User: The target is a universal stress protein from Bacteroidota, possibly one domain of it, and the binder is a 92-residue minibinder. How does the starting design sit on it?
Target sequence: MRRKILLPTDFSRNAWDAIAYAVDLFKNEACDFFILNVYDYTGFALDNINVPQAHNEYSKTVQEKSMKGLERILQQLSFRDEGSDHNYYTISKQDSLLSAIKEVVELKDIDLVIMGTKGDTDALNVSFGSNTVLIMEKIRNCPVMAIPPDTLYADPTEIVFPTSYKTHYKKRELGYLIDIAKLTNAPIRILHVETSKELNETQLNYKQLLEEYFADLEHSFHTLDKNDIGAAIELFVQSRNSGMIAFINKKHTFFGSIFSQPLVKELGTHSKIPVLALHDFRN
Starting design: EPFREITVIIIFPDGERLEIEIRMPPGITFEAEVEQRINGYRIEVEVRLETEDGRRLIRIEVTIRDEDGRELVRRVVVVPADEPARVEVEVP

The predicted pose of the binder on its target:
Amino acid sequence: MRRKILLPTDFSRNAWDAIAYAVDLFKNEACDFFILNVYDYTGFALDNINVPQAHNEYSKTVQEKSMKGLERILQQLSFRDEGSDHNYYTISKQDSLLSAIKEVVELKDIDLVIMGTKGDTDALNVSFGSNTVLIMEKIRNCPVMAIPPDTLYADPTEIVFPTSYKTHYKKRELGYLIDIAKLTNAPIRILHVETSKELNETQLNYKQLLEEYFADLEHSFHTLDKNDIGAAIELFVQSRNSGMIAFINKKHTFFGSIFSQPLVKELGTHSKIPVLALHDFRN
Amino acid sequence: EPFREITVIIIFPDGERLEIEIRMPPGITFEAEVEQRINGYRIEVEVRLETEDGRRLIRIEVTIRDEDGRELVRRVVVVPADEPARVEVEVP
């Protein structure tokens, strides 16, 4: 079974870090890697729409940069990725980033998106950029992994899975968490963040279900008594030197939902380690 | 080892030209897709590797669409994988 991995790039160092991370994570797996560069003329093209020759020269320049950037990435991969069962596909598209990713995920039947982060302050305070958070929120048919700047691949020491035990998870929604735990031999640390409250019967049933799903994997259950889920996760990760966070991105924003802040935004703005956003596959 | 070069030239009704150059590094298997919007057209170039009876071939497909998405031109060229290729396409 060949994995189909989408690797968006803006040719930054962070984007390269994400590509290298993906290739190393799956070095022993049969993979098709789709390296995507999306370019948009909006700022320059709008100013020059009344001067067709300037617009055409700008368009040619941006397209040439896209092709040369993809060429450089392929050349780097040819030196780095010897002996692996990996195929590479390059895609150069004039589009918005979200629209291009949605289209490629559907048309190429992508299993997983792995991308770096870019933010308004990523040069000064490293966190996931607003585009990466948007992709993690809006891509609903494919897991998305975000790689912070300056991340070098190493097998994660453990994978942290935060949960409230208030939601029933199907095993297939945890597919890439289970797969990565197997590939890396990383234990799964199921982390519940709650203030001084015993689990009710429904939560105990969902905890038991997770134990069944992870039965063939090294795993353990943990509880932290804190008010701030983002701070609790950060404390847990730092104290244990955890290598990855995986979570289900739930849309519980109506019908009595009390979620003040989505976990994807908390992790997307603050995580210093890779984050895997799994989706609750809608029927 | 030299790069494999594929050049696609689009000639617009006013005589203006767009050159799309795809360079394929040696030593890895890859395919390429390019999509660009210019002069009110959508230009799509696909480069695919094919194997036919043990021979390595490159299939180059150029599709040009108008602003409404209507296909104006579709050109397919199949060439040996070890040769440079040049494809010219006129927009009607």

Reply: The binder is built mostly of strands, and it covers a target helix and the strand beside it. Its third strand, around Phe30 to Ile38, runs along target residues Tyr88 to Gln94 and pairs with them backbone to backbone. Along that strand, binder Glu33 forms a salt bridge with target Lys108, and binder Glu35 forms one with target Lys93. The second strand and nearby loops lie against the helix: binder Ile22 and Val34 pack on target Met67, binder Arg23 pairs with target Glu71, and binder Pro25, Ile28 and Phe30 gather around target Leu74. At the far end, binder Asn39 hydrogen-bonds to target Asn56. These structures, and every change in binding discussed below, are computed predictions, not laboratory measurements.

User: Would you expect Ile22 to Met together with Val34 to Ala to help this binder engage the target?

Reply: No, the pair is predicted to hinder engagement badly. In the parent sequence, both binder side chains pack on target Met67. With the mutations, the model no longer settles on a reliable placement, so there are no new contacts to read. Alanine offers less greasy surface than valine, which may contribute, but the two mutations can't be separated here.

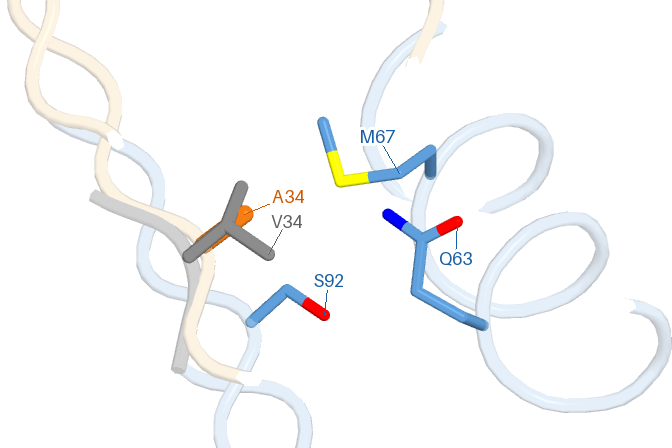
Close-up of Val34 to Ala, with the old side chain in gray, the new one in orange and target residues Gln63, Met67 and Ser92 in blue. In every panel, a dashed line is a polar contact in that particular model; the text goes by what most predictions agree on, which may be fewer bonds.

User: Consider Pro26 to Arg, in the loop after strand 2. Does it raise, lower, or preserve binding to the target?

Reply: It is predicted to lower it. Binder Pro26 only grazes target Ser78, and the arginine finds no lasting partner on the target. So little contact changes hands that the interface doesn't explain the loss.

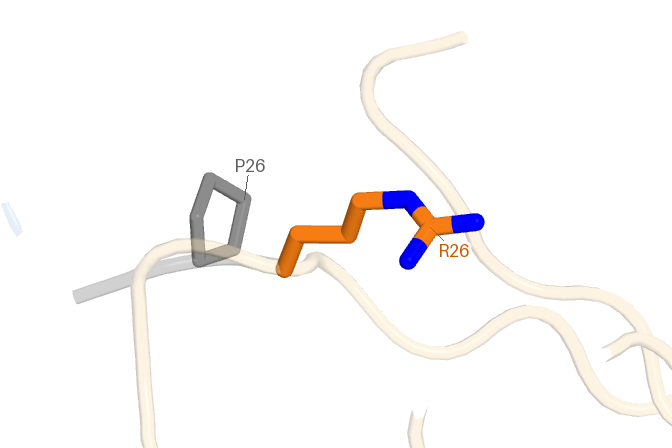
Close-up of Pro26 to Arg, where no target residue is close enough to be drawn.

User: Hypothetically, would Phe3 to Ile plus Glu33 to Ile make this binder worse at binding the target or better?

Reply: Much worse, by prediction. Binder Phe3 packs on target Glu71 and Gln75 from a loop. Binder Glu33, on strand 3, packs on target Ile91 and forms the salt bridge with target Lys108, while its backbone pairs with target Thr90 and Ser92. The variant has no dependable modelled pose. Isoleucine carries no charge to offer Lys108, a likely part of the problem, though the Phe3 mutation may share the blame.

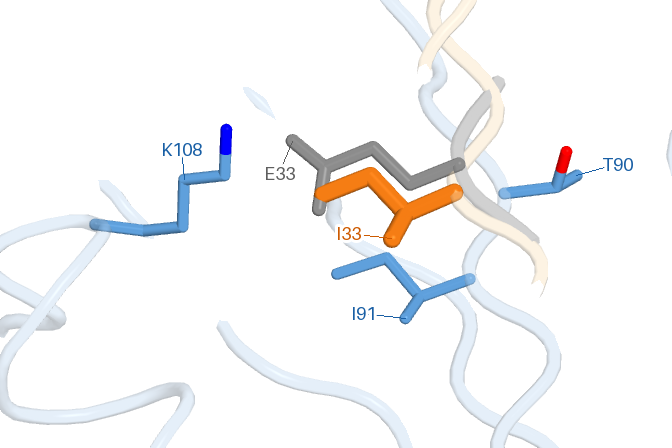
Close-up of Glu33 to Ile, with target residues Thr90, Ile91 and Lys108.

User: Would you expect Arg4 to Ile, on the first strand, to help this binder engage the target?

Reply: No, it is expected to hinder engagement severely. Yet binder Arg4 has no steady contact with the target in the parent sequence. With isoleucine there, the predicted docking becomes unreliable. The contacts can't say why; the cause may lie within the binder itself.

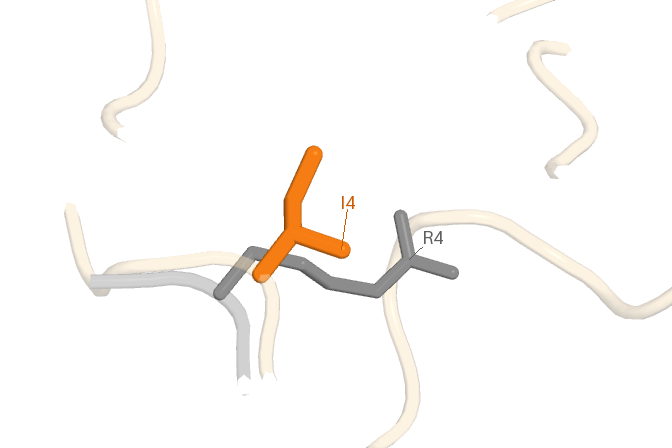
Close-up of Arg4 to Ile, where no target residue is close enough to be drawn.

User: Consider Val34 to Arg with Glu35 to Leu, neighbors on strand 3. Does the pair raise, lower, or preserve binding?

Reply: The prediction is that it lowers binding sharply. Binder Val34 packs on target Met67. Binder Glu35 forms a salt bridge with target Lys93 and pairs through its backbone with target Ser92 and Gln94, though it also sits near the like charge of target Glu103. The model can't place the variant with confidence. The pair puts a charge where a greasy side chain was and removes the charge facing Lys93; either swap could plausibly hurt, and the result doesn't tell them apart.

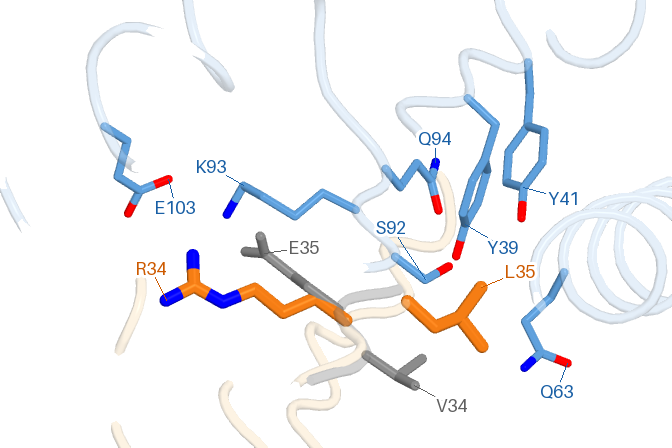
Close-up of Val34 to Arg and Glu35 to Leu, laid onto the earlier design's pose, with target residues including Met-free neighbors Tyr39, Ser92, Lys93 and Glu103.

User: Hypothetically, would Thr29 to Val make this binder worse at binding the target or better?

Reply: Neither, as far as the prediction shows: it comes out about level. Binder Thr29 sits in the loop leading into strand 3, packing on target Asn87 and pairing through its backbone with target Tyr88. Valine keeps the Asn87 packing, but the backbone bond is absent from the model. The similar size of the two side chains may be why so little changes. With no gain, the parent sequence stays as it was.

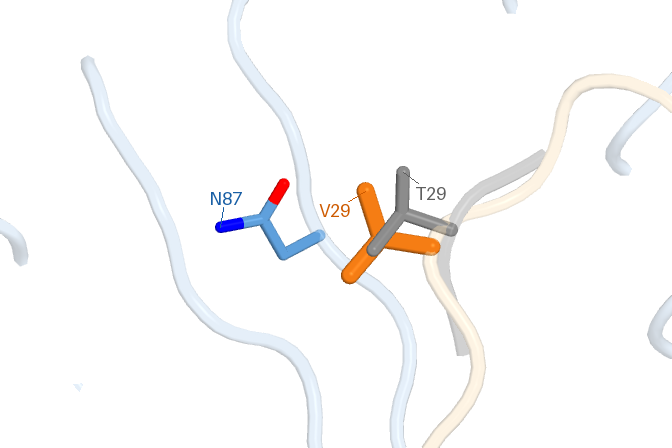
Close-up of Thr29 to Val, with target residue Asn87.

User: Would you expect Ile20 to Thr together with Ala32 to Ser to help this binder engage the target?

Reply: No, a large loss is predicted. In the parent sequence, binder Ile20 on strand 2 lightly touches target Gln63, and binder Ala32 on strand 3 lightly touches target Thr90. The variant gives no trustworthy docked arrangement. Both mutations add polarity, but contacts this slight don't account for so large a drop.

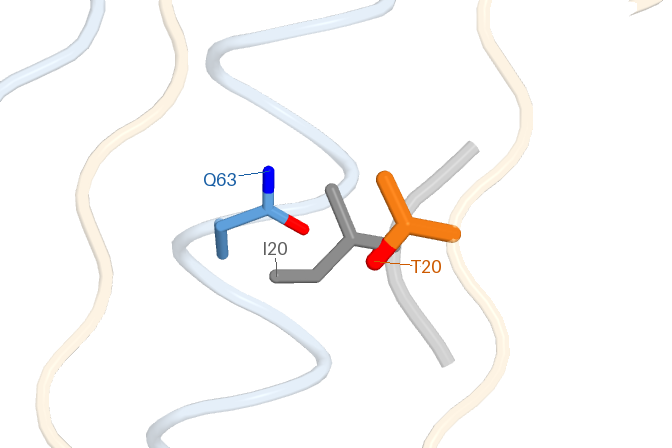
Close-up of Ile20 to Thr, with target residue Gln63.

User: Consider Glu21 to Ala with Gln36 to Phe. Does the pair raise, lower, or preserve binding?

Reply: It is predicted to lower it by a wide margin. Binder Glu21 has only a faint contact with target Met67, and alanine has none that lasts. Binder Gln36 packs on target Gln63, and its side chain hydrogen-bonds to the backbone of target Ser59. Phenylalanine keeps the packing but not that bond, and the bond from binder Glu35's backbone to target Tyr39 disappears too. The bulky ring may suit this spot poorly, though the Glu21 mutation clouds the reading.

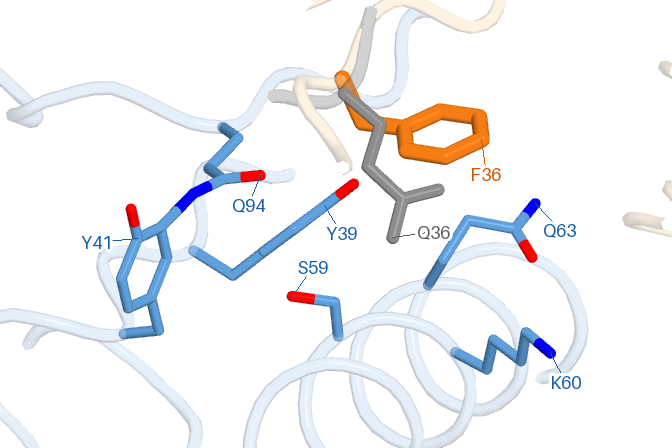
Close-up of Gln36 to Phe, with target residues including Tyr39, Ser59 and Gln63.

User: Hypothetically, would Glu33 to His make this binder worse at binding the target or better?

Reply: Worse, according to the model. Histidine keeps the backbone pairing with target Thr90 and Ser92 and the packing on target Ile91. What goes missing is the salt bridge with target Lys108. Since this mutation stands alone, losing the negative charge is the likeliest reason.

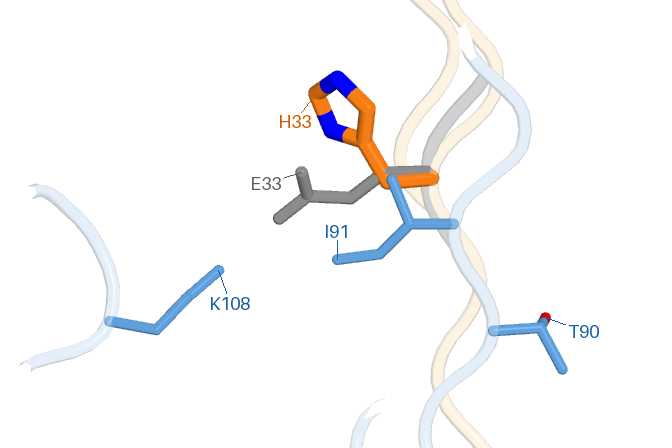
Close-up of Glu33 to His, with target residues Thr90, Ile91 and Lys108.

User: Would you expect Glu19 to Arg together with Gln36 to Leu to help this binder engage the target?

Reply: Yes, the pair is predicted to help. Binder residue 19, on strand 2, brushes target Gln63 both before and after. At position 36, leucine gives up the glutamine's hydrogen bond to the backbone of target Ser59, but packs on target Tyr39 as well as Gln63. That extra greasy contact may be worth more than the lost bond, although the Glu19 mutation could also contribute. The backbone bond between binder Thr29 and target Tyr88 is lost along the way. Both mutations are carried into the parent sequence.

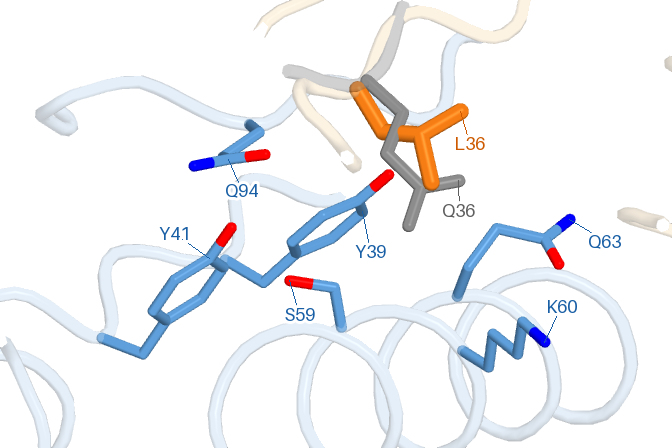
Close-up of Gln36 to Leu, with target residues including Tyr39, Ser59 and Gln63.

User: Consider Phe30 to Lys with Thr63 to Ile. Does the pair raise, lower, or preserve binding to the target?

Reply: It is predicted to lower it greatly. In the model of the new parent sequence, neither binder Phe30, at the start of strand 3, nor binder Thr63, on strand 5, holds a steady target contact. The variant's own placement is too uncertain to interpret. The contacts therefore leave the loss unexplained, and don't show which mutation matters.

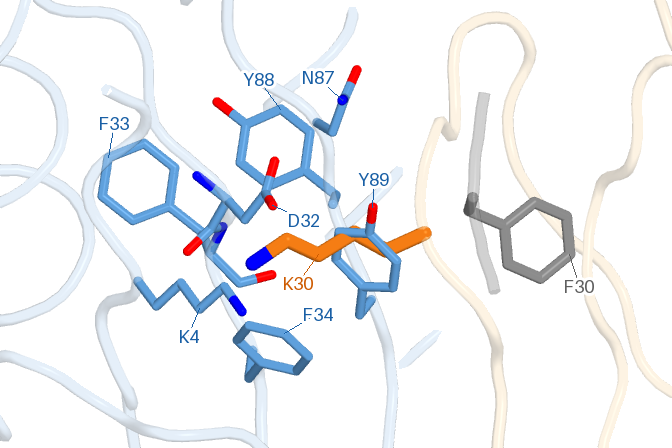
Close-up of Phe30 to Lys, laid onto the earlier design's pose, with target residues including Asn87, Tyr88 and Tyr89.

User: Hypothetically, would Phe30 to Lys on its own make this binder worse at binding the target or better?

Reply: Much worse, the model suggests. This mutation is enough by itself for a large predicted loss, again without a firm pose. Lysine replaces a greasy aromatic ring with a charged chain, which may be what hurts, but Phe30 shows no steady contact in this parent model to confirm it.

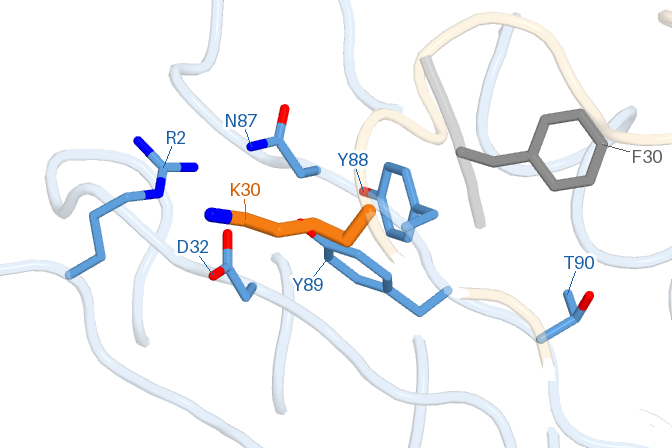
Close-up of Phe30 to Lys alone, laid onto the earlier design's pose, with target residues including Asn87, Tyr88 and Thr90.

User: Would you expect Glu35 to Asp to help this binder engage the target?

Reply: Yes, it is expected to help. Aspartate keeps the salt bridge with target Lys93 and the backbone pairing with target Ser92 and Gln94. It loses the packing on Lys93 and the backbone bond to target Tyr39, but it is no longer close to the like charge of target Glu103. A shorter acid that keeps its partner and eases that repulsion is a reasonable explanation. Elsewhere, binder Phe30 now packs on target Leu74 and binder Ile38 on target Ser59, while binder Leu36 lets go of Tyr39. The parent sequence now includes Asp35.

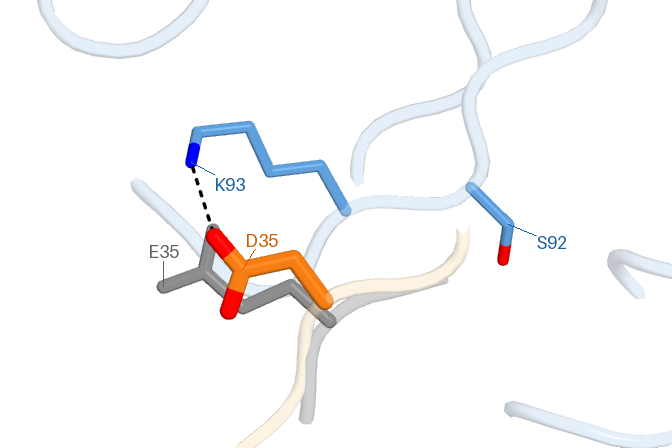
Close-up of Glu35 to Asp, with target residues Ser92 and Lys93.

User: Consider Thr29 to Val with Ala32 to Ser. Does the pair raise, lower, or preserve binding to the target?

Reply: The pair is predicted to lower it. That may seem odd, because contacts appear: binder Val29 packs on target Leu74 and Tyr88, Ser32 hydrogen-bonds to target Thr90, and binder Glu31 gains a salt bridge with target Lys108. Against that, binder Phe30 loses its packing on Leu74, binder Val34 loses Ser92, and binder Asp35 comes close to Glu103 again. Those losses may outweigh the gains, but neither mutation can be singled out.

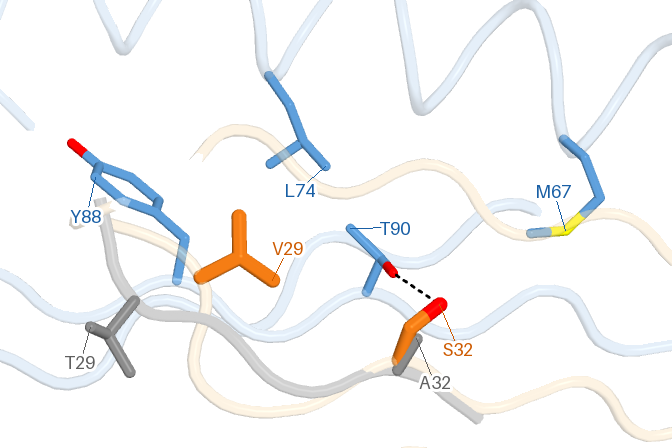
Close-up of Thr29 to Val and Ala32 to Ser, with target residues Met67, Leu74, Tyr88 and Thr90.

User: Hypothetically, would Phe30 to Lys plus Ala32 to Ser make this binder worse at binding the target or better?

Reply: Far worse, as predicted. In this parent sequence, binder Phe30 packs on target Leu74 and Tyr88, while Ala32 barely meets Thr90. No clear docked pose emerges for the variant. Putting a charged lysine in place of the ring that meets Leu74 is a plausible cause, with any part played by Ser32 unknown.

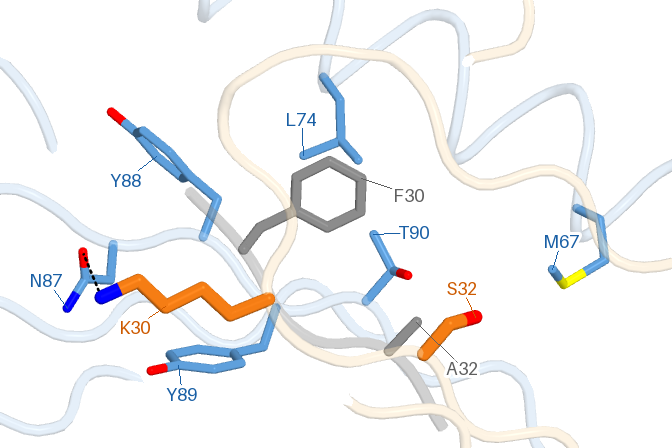
Close-up of Phe30 to Lys and Ala32 to Ser, with target residues including Leu74, Tyr88 and Thr90.

User: Would you expect Thr29 to Val together with Phe30 to Lys to help this binder engage the target?

Reply: No, the pair is predicted to hinder engagement. Here the model does show a pose. Binder Val29 packs on target Leu74, while Lys30 packs on target Asn87 and Tyr89 and pairs through its backbone with Tyr88. But the ring's packing on Leu74 and Tyr88 is gone, and binder Ile38 loses target Ser59 and Lys60. Lysine's new contacts probably don't replace what the aromatic side chain provided.

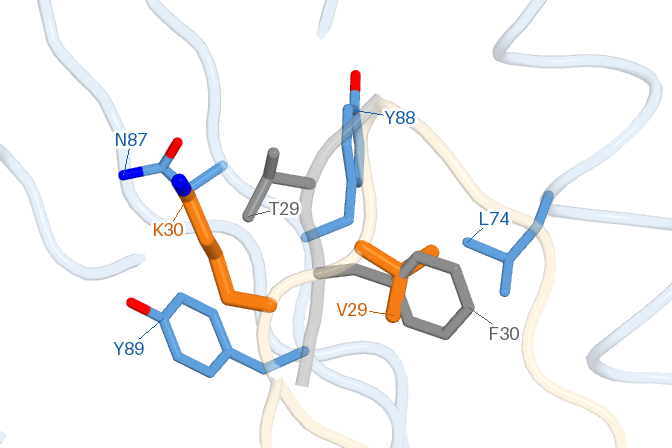
Close-up of Thr29 to Val and Phe30 to Lys, with target residues Leu74, Asn87, Tyr88 and Tyr89.

User: Consider Phe30 to Lys alone in this parent sequence. Does it raise, lower, or preserve binding to the target?

Reply: It is predicted to lower it, and by a lot. Lys30 makes the same contacts with target Asn87, Tyr88 and Tyr89 as in the previous variant, but nothing at position 29 newly packs on Leu74. That may be why the predicted loss is larger without Val29. Binder Val34 also loses its packing on target Ser92.

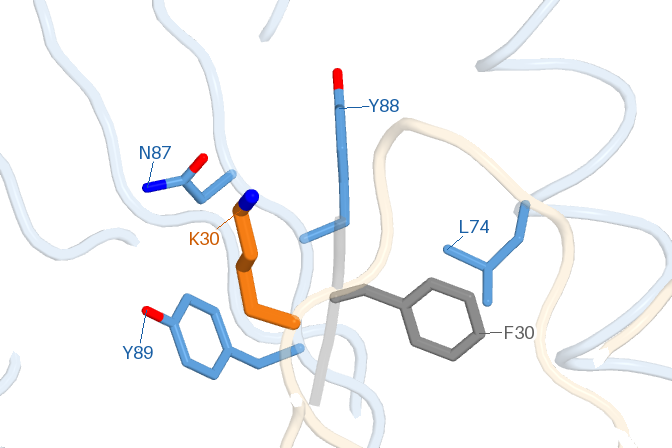
Close-up of Phe30 to Lys, with target residues Leu74, Asn87, Tyr88 and Tyr89.

User: Which design comes out best, and what does this target want from a binder?

Reply: The best is the parent sequence carrying Glu19 to Arg, Gln36 to Leu and Glu35 to Asp, predicted to bind far better than the starting design.
Final design: EPFREITVIIIFPDGERLRIEIRMPPGITFEAEVDLRINGYRIEVEVRLETEDGRRLIRIEVTIRDEDGRELVRRVVVVPADEPARVEVEVP

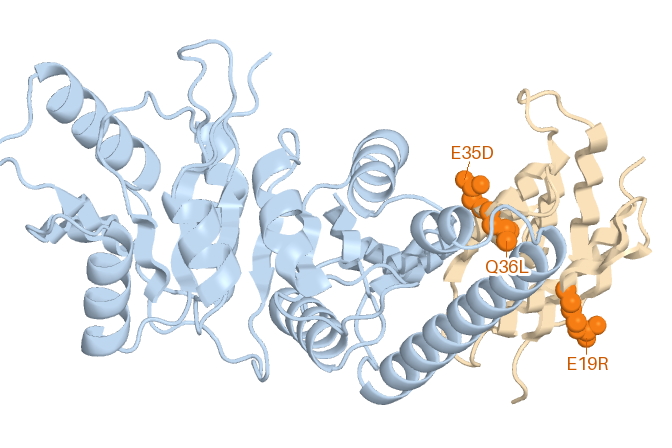
The whole final complex, target in pale blue and binder in pale orange, with the side chains that differ from the start shown as orange spheres.

Reply: The predictions favor a binder strand that pairs with target residues Tyr88 to Gln94 and carries the right side chain at each step. Position 30 wants an aromatic ring against target Leu74 and Tyr88; lysine there is predicted to hurt in every variant that has it. Position 33 wants a negative charge for target Lys108, since histidine keeps the other contacts and still loses ground. Position 35 favors a short acid, aspartate, which reaches target Lys93. Position 36 seems to favor a mid-sized greasy side chain such as leucine near target Gln63, though leucine was tried only alongside Arg19, and the poor result for phenylalanine came with a second mutation.

Toward the helix, binder Ile22 and Val34 are best kept greasy against target Met67, with the caution that they changed only in pairs. Binder Arg23, facing target Glu71, and Asn39, facing target Asn56, look useful but were never varied. Thr29 to Val brings no predicted gain alone, and Ala32 to Ser appears only in losing pairs, so neither is favored. Finally, few contacts does not mean free to change: Arg4 and Pro26 hardly meet the target, yet replacing either is predicted to cost binding.